Side-chain changes in a minibinder against TK0141

The site on the UPF0173 metal-dependent hydrolase TK0141 posed a mixed chemical problem. It consisted mostly of loops, in which glycines and prolines lay among aromatic rings, histidines and acidic side chains. A helical binder of 82 residues had to cover the nonpolar surfaces while leaving the polar groups with partners, either its own or water.

Target sequence: MVKVKFLGHAAFLIEGSKKILIDPFLSGNPKAAVKPEEVEADLILVTHAHGDHIGDAIEIARRSGAKIVAMYDIANYISQKASDVETIGMNYGPTTIDGVFIVQVPAWHSSSDGVHNIGNPCGYIVKLDGVTIYHAGDTFVFGDMALFNELYGPIDVALLPIGGHFTMGPREAAKAVELLKPRKVVPMHYNTWPPIAQDPEEFKRLVGDKAEVVILQPGEELEL

Starting binder: SDENENFEAMTLSELLTRLMEMVERKVKSGKMSKKRADAIMMLHMFMIYTHKPTAESMNEILELLRNGQYDEAERLMRRILQ

Predicted structure:
Amino acid sequence: MVKVKFLGHAAFLIEGSKKILIDPFLSGNPKAAVKPEEVEADLILVTHAHGDHIGDAIEIARRSGAKIVAMYDIANYISQKASDVETIGMNYGPTTIDGVFIVQVPAWHSSSDGVHNIGNPCGYIVKLDGVTIYHAGDTFVFGDMALFNELYGPIDVALLPIGGHFTMGPREAAKAVELLKPRKVVPMHYNTWPPIAQDPEEFKRLVGDKAEVVILQPGEELEL
Amino acid sequence: SDENENFEAMTLSELLTRLMEMVERKVKSGKMSKKRADAIMMLHMFMIYTHKPTAESMNEILELLRNGQYDEAERLMRRILQ
Repeated sequence: MVKVKFLGHAAFLIEGSKKILIDPFLSGNPKAAVKPEEVEADLILVTHAHGDHIGDAIEIARRSGAKIVAMYDIANYISQKASDVETIGMNYGPTTIDGVFIVQVPAWHSSSDGVHNIGNPCGYIVKLDGVTIYHAGDTFVFGDMALFNELYGPIDVALLPIGGHFTMGPREAAKAVELLKPRKVVPMHYNTWPPIAQDPEEFKRLVGDKAEVVILQPGEELEL
Repeated sequence: SDENENFEAMTLSELLTRLMEMVERKVKSGKMSKKRADAIMMLHMFMIYTHKPTAESMNEILELLRNGQYDEAERLMRRILQ
């Protein structure tokens, strides 16, 4: 049994034989369900270097002993800031870390520290205890999303941004559902700040019967 | 209460959370308009997105907001983001 817990914005905790934390922006997150000190992980996956995603990754890794997985240049950036934290750099390819299958897939976005570009953005496909989870990170919709299902599917749950402005809005994310063909989809990256205000029921309407849309409030979880 | 908080004793992470909470309280109490709160929260978003604030700069912003100096707070936030 695998639990997928929404922690707010784009932060998720996946719990099974391992605890996998993705994009742990909790401090300063208006929608955070927990404080950084309340979360433990075995692996922390970072989709890109923007502050609303990398978040509290270093702090949580120091306390938990977690390994931080990131794109190669982002992993180097993290290592330079925190030499006491173990990082694993990947670059758009599959591997297995501590028995967990992980692949970084493309994302149409940017990655920076506000001054310099820091590596490339990615999404993650994770296979844990027979469950396949796609976290899109920040992205627009693109045709090669169909390859994610073809190579690594079926996808049990897709975690997709719907906020618009910086990412897919509801219309683009509904098209992504058509390409990804997930069993379930959880919208994320909306209503955190006024520029990304959205009605998740509109996203659900647009998806229709193509997948089960599960709208989670921060702190709620989905069992798979 | 925010009147008694010592911002100098807080981490950057705590200060970023306190900004959000202070704005919410000021809107609820009528001390800050919704339009101004939206502007400040958009700047908060960009400060998070870009990693630019420090504990020192956040302390200064929060003192200005606590004292009702909203225009000065916004100008400082915009300057940090440049």

Every structure and binding outcome described here was computed rather than measured. Each trial was compared with the reference, the best design up to that point.

1. L16F replaced a helix 1 leucine that only grazed target G28. Predicted binding after L16F was weaker, and the starting design remained the reference. The phenylalanine also just brushed G28, while binder I48 lost contact with target W193. The ring apparently added bulk without finding more surface to cover.

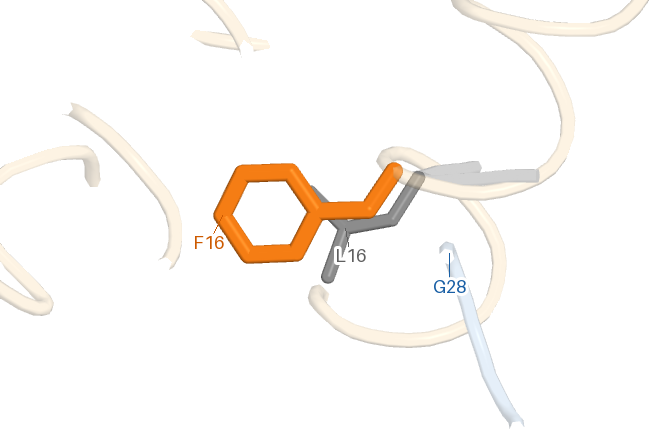
Binder change L16F, with the old side chain in gray, the new one in orange and target G28 in blue. Throughout, dashed lines are the polar contacts of just the one model drawn; the text counts only contacts that most of the models share.

2. F46L and T50N were made together in helix 2, where F46 had rested on target F166 and T50 on target G114. For this variant, the predicted strength of binding grew, and both changes were carried forward. Binder L46 scarcely reached F166, N50 stayed on G114, and binder Y49 gained a hydrogen bond to target H50. Binder T17 and H44 lost hydrogen bonds, however, so the contacts gave no simple explanation, and neither change could be credited alone.

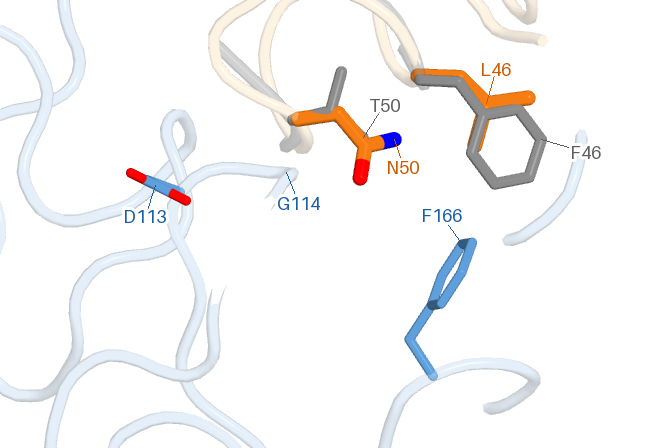
Binder changes F46L and T50N with target D113, G114 and F166.

3. M20Q altered a helix 1 methionine that lay across target G28, N29 and P30. The binder carrying M20Q roughly matched the reference in modelled binding, and the change was not kept. Glutamine touched only P30, which suggested that methionine's wider coverage contributed little.

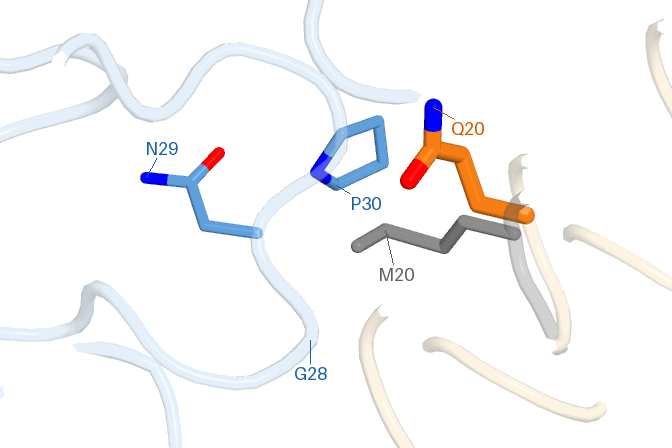
Binder change M20Q beside target G28, N29 and P30.

4. M42T shortened a helix 2 side chain that sat against target P195. The change was predicted to enhance affinity and entered the reference. Threonine kept the P195 contact, binder H44 regained a hydrogen bond to target W193, and binder M45 and I48 picked up target P195 and D52, respectively. The smaller residue may have let its neighbours settle more closely against the target.

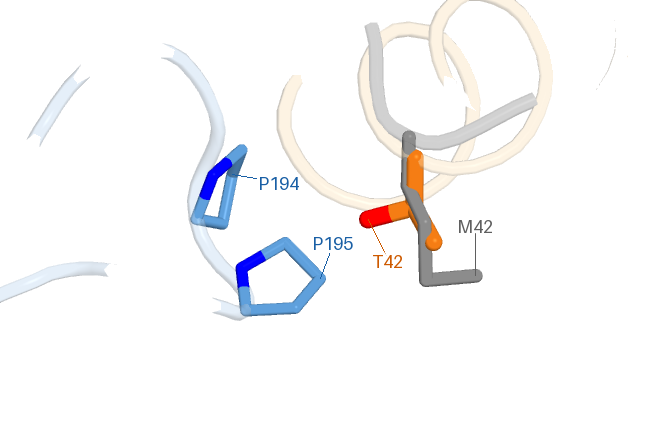
Binder change M42T near target P194 and P195.

5. M45L and N50S were combined in helix 2. M45 had contacted target F166, W193 and P195, and N50 had met target G114. Computed binding after the pair was far weaker, and both were dropped. Leucine retained methionine's partners, but serine only skimmed target D113 and G114, and binder S13 lost its hydrogen bond to target S27. A poorer fit of the branched leucine, the shorter reach of serine, or both could have been responsible.

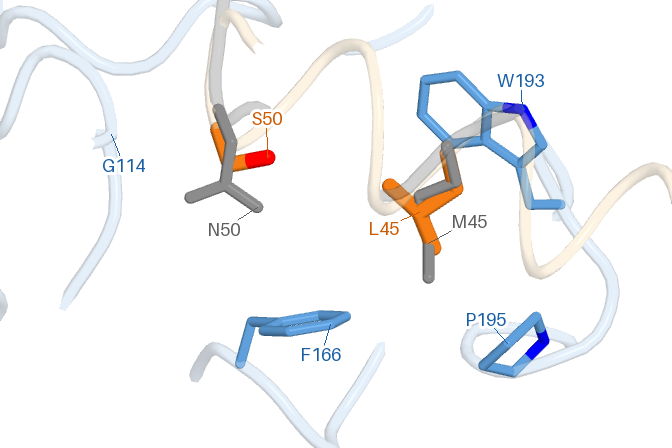
Binder changes M45L and N50S with target G114, F166, W193 and P195.

6. I48H replaced a helix 2 isoleucine nestled among target F25, G28, G51 and D52. For the I48H variant, the expected strength of binding shrank, so isoleucine stayed. Histidine kept F25 and G28 and formed a backbone hydrogen bond with G51, but no longer packed against G51 or D52. A flat, polar ring probably filled this space less well than a branched aliphatic group.

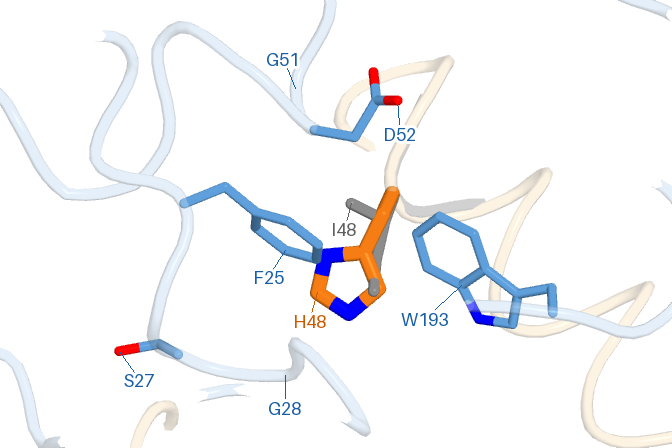
Binder change I48H among target F25, G28, G51 and D52.

7. M41F and Y49K both fell in helix 2. M41 had lain on target W193 and P194, while Y49 had contacted target H50 and F166, with hydrogen bonds to H50 and the target G51 backbone. The double variant bound about as well as the reference in the prediction and was not adopted. Binder F41 kept only P194. Lysine lost H50, retained F166 and the backbone bond, and formed a salt bridge with target D52. That charge pair might have offset lost packing, but the separate effects were not resolved.

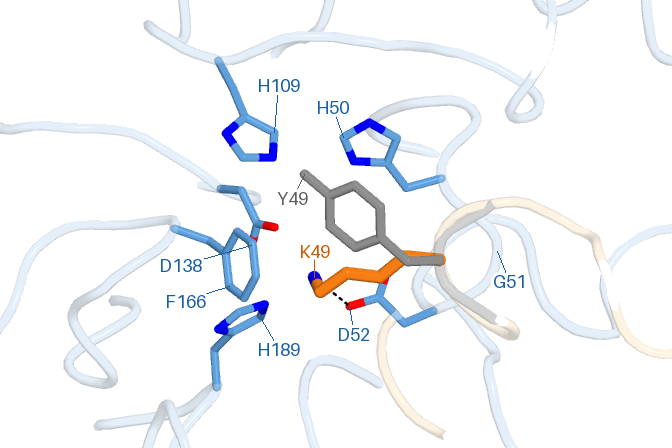
Binder change Y49K with target H50, G51, D52 and F166.

8. H51N altered the binder loop after helix 2, where histidine had hydrogen-bonded to the backbone of target A49 and G51 and leaned on target G51 and D113. The change was modelled as affinity-reducing and was discarded. Asparagine held A49 and D113 but lost G51, and binder H44 lost its bond to target W193. The smaller amide seemed unable to bridge the target loop as the imidazole had.

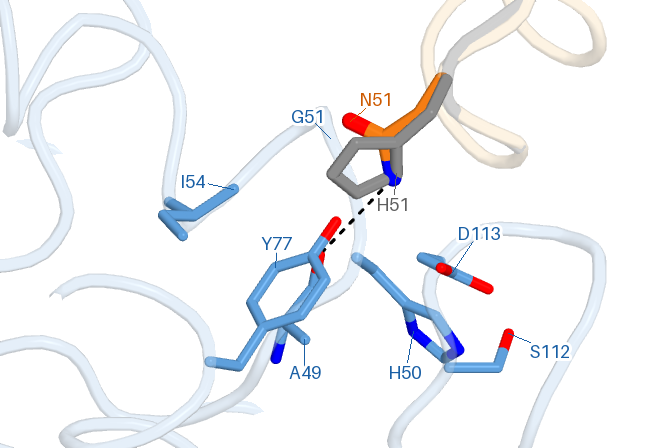
Binder change H51N near target A49, G51, Y77 and D113.

9. M20V shortened the helix 1 methionine spanning target G28, N29 and P30. Predicted binding after M20V was stronger, and this variant became the reference. Valine covered G28 and P30, and binder T17 recovered its hydrogen bond to the G28 backbone. Binder M41 traded target W193 for P30, while binder H44 lost its bond to W193. A compact hydrophobic residue probably suited this loop better than the longer, more flexible methionine or glutamine.

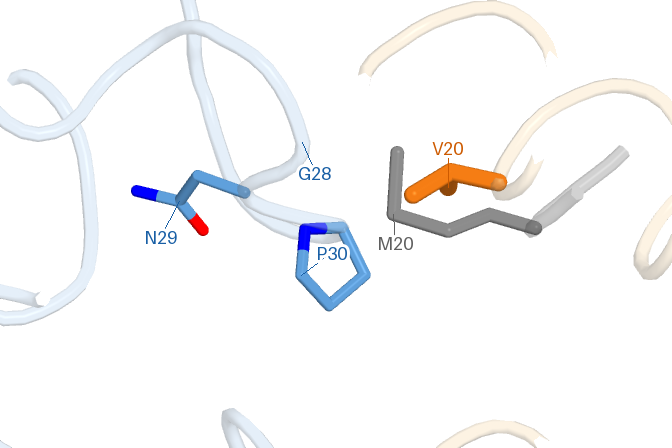
Binder change M20V beside target G28, N29 and P30.

10. Y49F removed the hydroxyl from the helix 2 tyrosine, which had hydrogen-bonded to target H50 and rested against target H50 and F166. For the Y49F variant, the computed strength of binding persisted at about the same level, and tyrosine was retained. Phenylalanine kept the H50 packing and the backbone bond to target G51, so the hydroxyl and the F166 contact appeared dispensable.

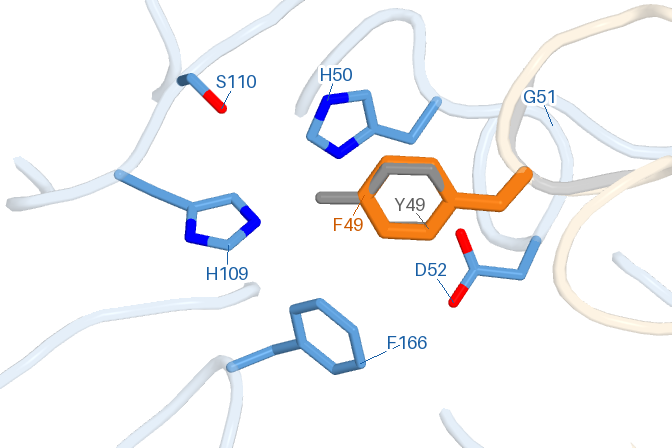
Binder change Y49F with target H50, G51 and F166.

11. L16F was tried on the updated reference, in which the leucine lay against target S27. This binder fell far short of the reference in modelled binding and was set aside. The ring sat on target G28, while binder V20 lost its G28 contact and binder H44 traded its bond to the G28 backbone for one to target W193. The extra bulk likely disturbed the fit around this glycine.

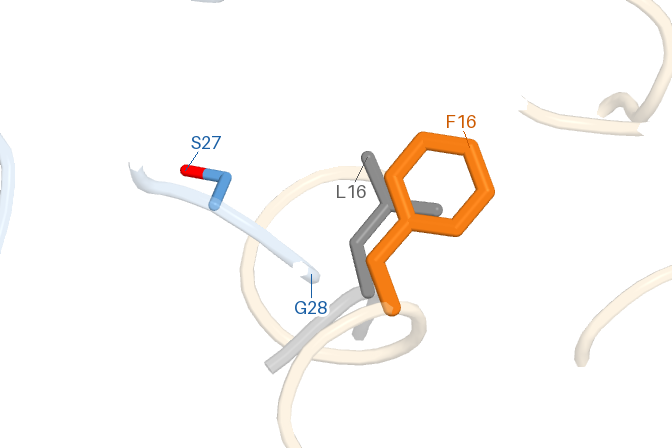
Binder change L16F beside target S27 and G28.

12. S13R replaced a helix 1 serine that had hydrogen-bonded to target S27 and E59. The prediction was roughly affinity-neutral, and serine stayed. Arginine lay along target S27, D56 and E59 and made a salt bridge with D56. Its positive charge suited the acidic patch, but perhaps only compensated for the lost hydrogen bonds.

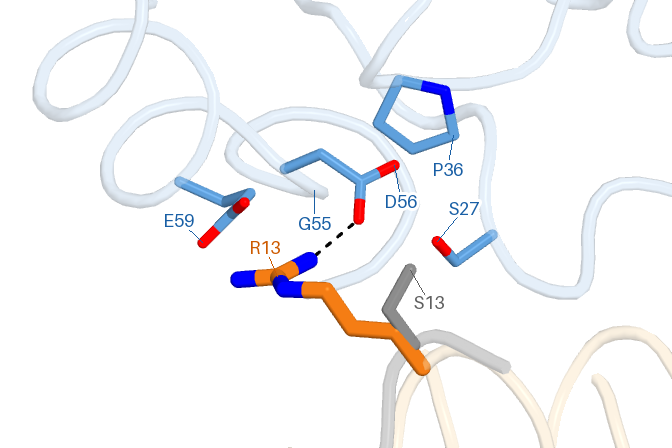
Binder change S13R near target S27, D56 and E59.

13. L16F in helix 1 was paired with M41F in helix 2, at positions that had touched target S27 and P30, respectively. Expected binding after these changes was far weaker, and neither was kept. Binder F16 contacted target S27 and G28, F41 exchanged P30 for a backbone hydrogen bond to target W193, and binder H44 lost its G28 bond. L16F alone had caused a large predicted loss on this reference, so the role of M41F remained unclear.

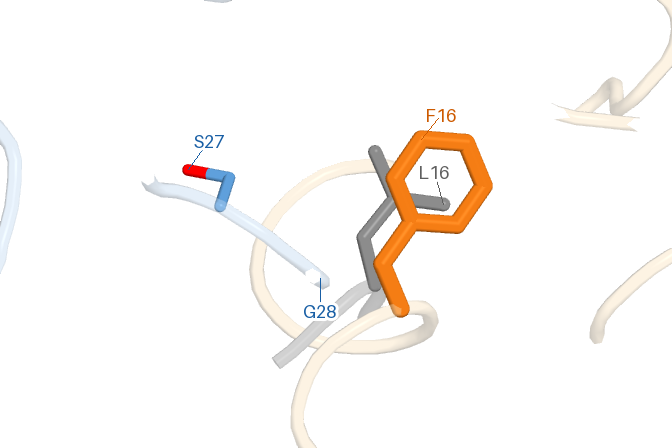
Binder change L16F with target S27 and G28.

14. I48W enlarged the helix 2 residue seated against target F25, G28 and G51. For the I48W variant, the predicted strength of binding shrank sharply, and the reference stood. Tryptophan reached target F25, S27 and G28 and, like histidine, replaced the G51 packing with a backbone hydrogen bond. Binder T17 and V20 both lost their hold on G28, suggesting that the indole crowded helix 1 away from that loop.

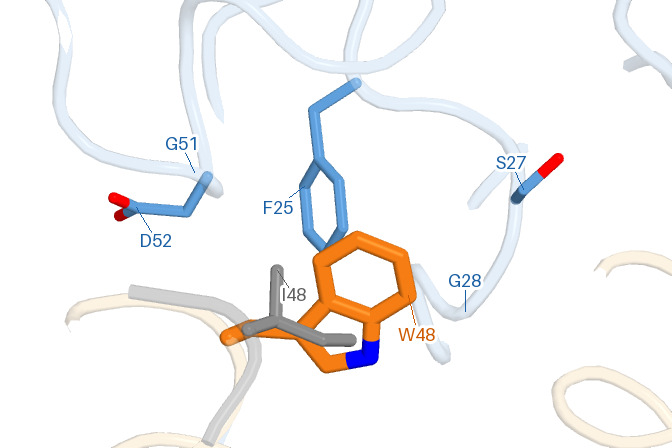
Binder change I48W among target F25, S27, G28 and G51.

15. L16F was combined with N50E, replacing the helix 1 leucine on target S27 and the helix 2 asparagine on target G114. The binder carrying both greatly underperformed the reference in computed binding and was dropped. Binder F16 made only glancing contact with target G28, as did E50 with target D113 and G114, and binder H44 again lost its G28 bond. Repulsion between glutamate and D113 was plausible, but L16F could have accounted for the result by itself.

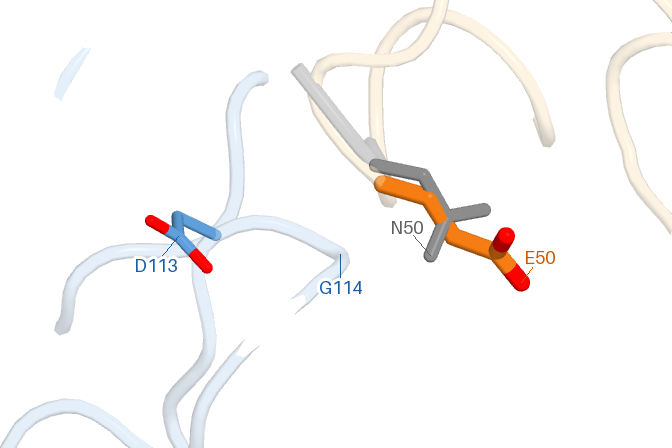
Binder change N50E beside target D113 and G114.

The best design came from trial 9 and carried M20V, M42T, F46L and T50N. Its predicted binding was far better than that of the start, and its interface was modelled with confidence.

Final binder: SDENENFEAMTLSELLTRLVEMVERKVKSGKMSKKRADAIMTLHMLMIYNHKPTAESMNEILELLRNGQYDEAERLMRRILQ

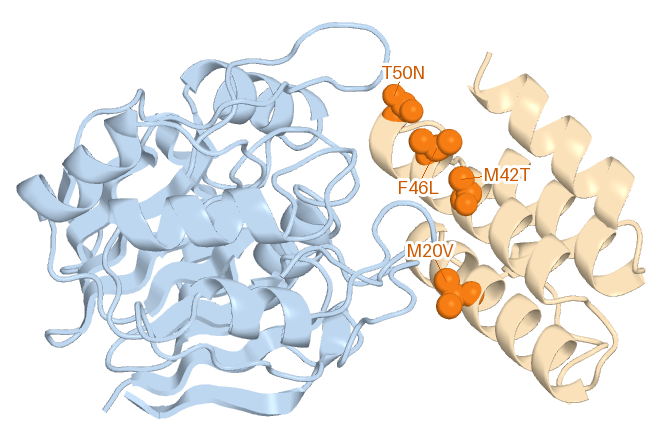
The final complex, with the target in pale blue, the binder in pale orange and side chains that differ from the start as orange spheres.

Overall, the predictions favored compact side chains against the target loop from F25 to P30. On the binder, this meant leucine at 16, valine at 20 and isoleucine at 48, with T17 and H44 hydrogen-bonding to the target G28 backbone. Binder T42, M45 and L46 covered target W193, and N50 met target G114, although positions 45, 46 and 50 were never varied alone. Histidine was preferred over asparagine at binder position 51, where it finally engaged target A49, Y77 and D113.

Binder positions 13 and 49 were more tolerant, with every residue tried at 49 keeping its backbone bond to target G51, and variants with new salt bridges brought no predicted gain. What the predictions most clearly disfavored was an aromatic ring at binder position 16 or 48, next to target G28.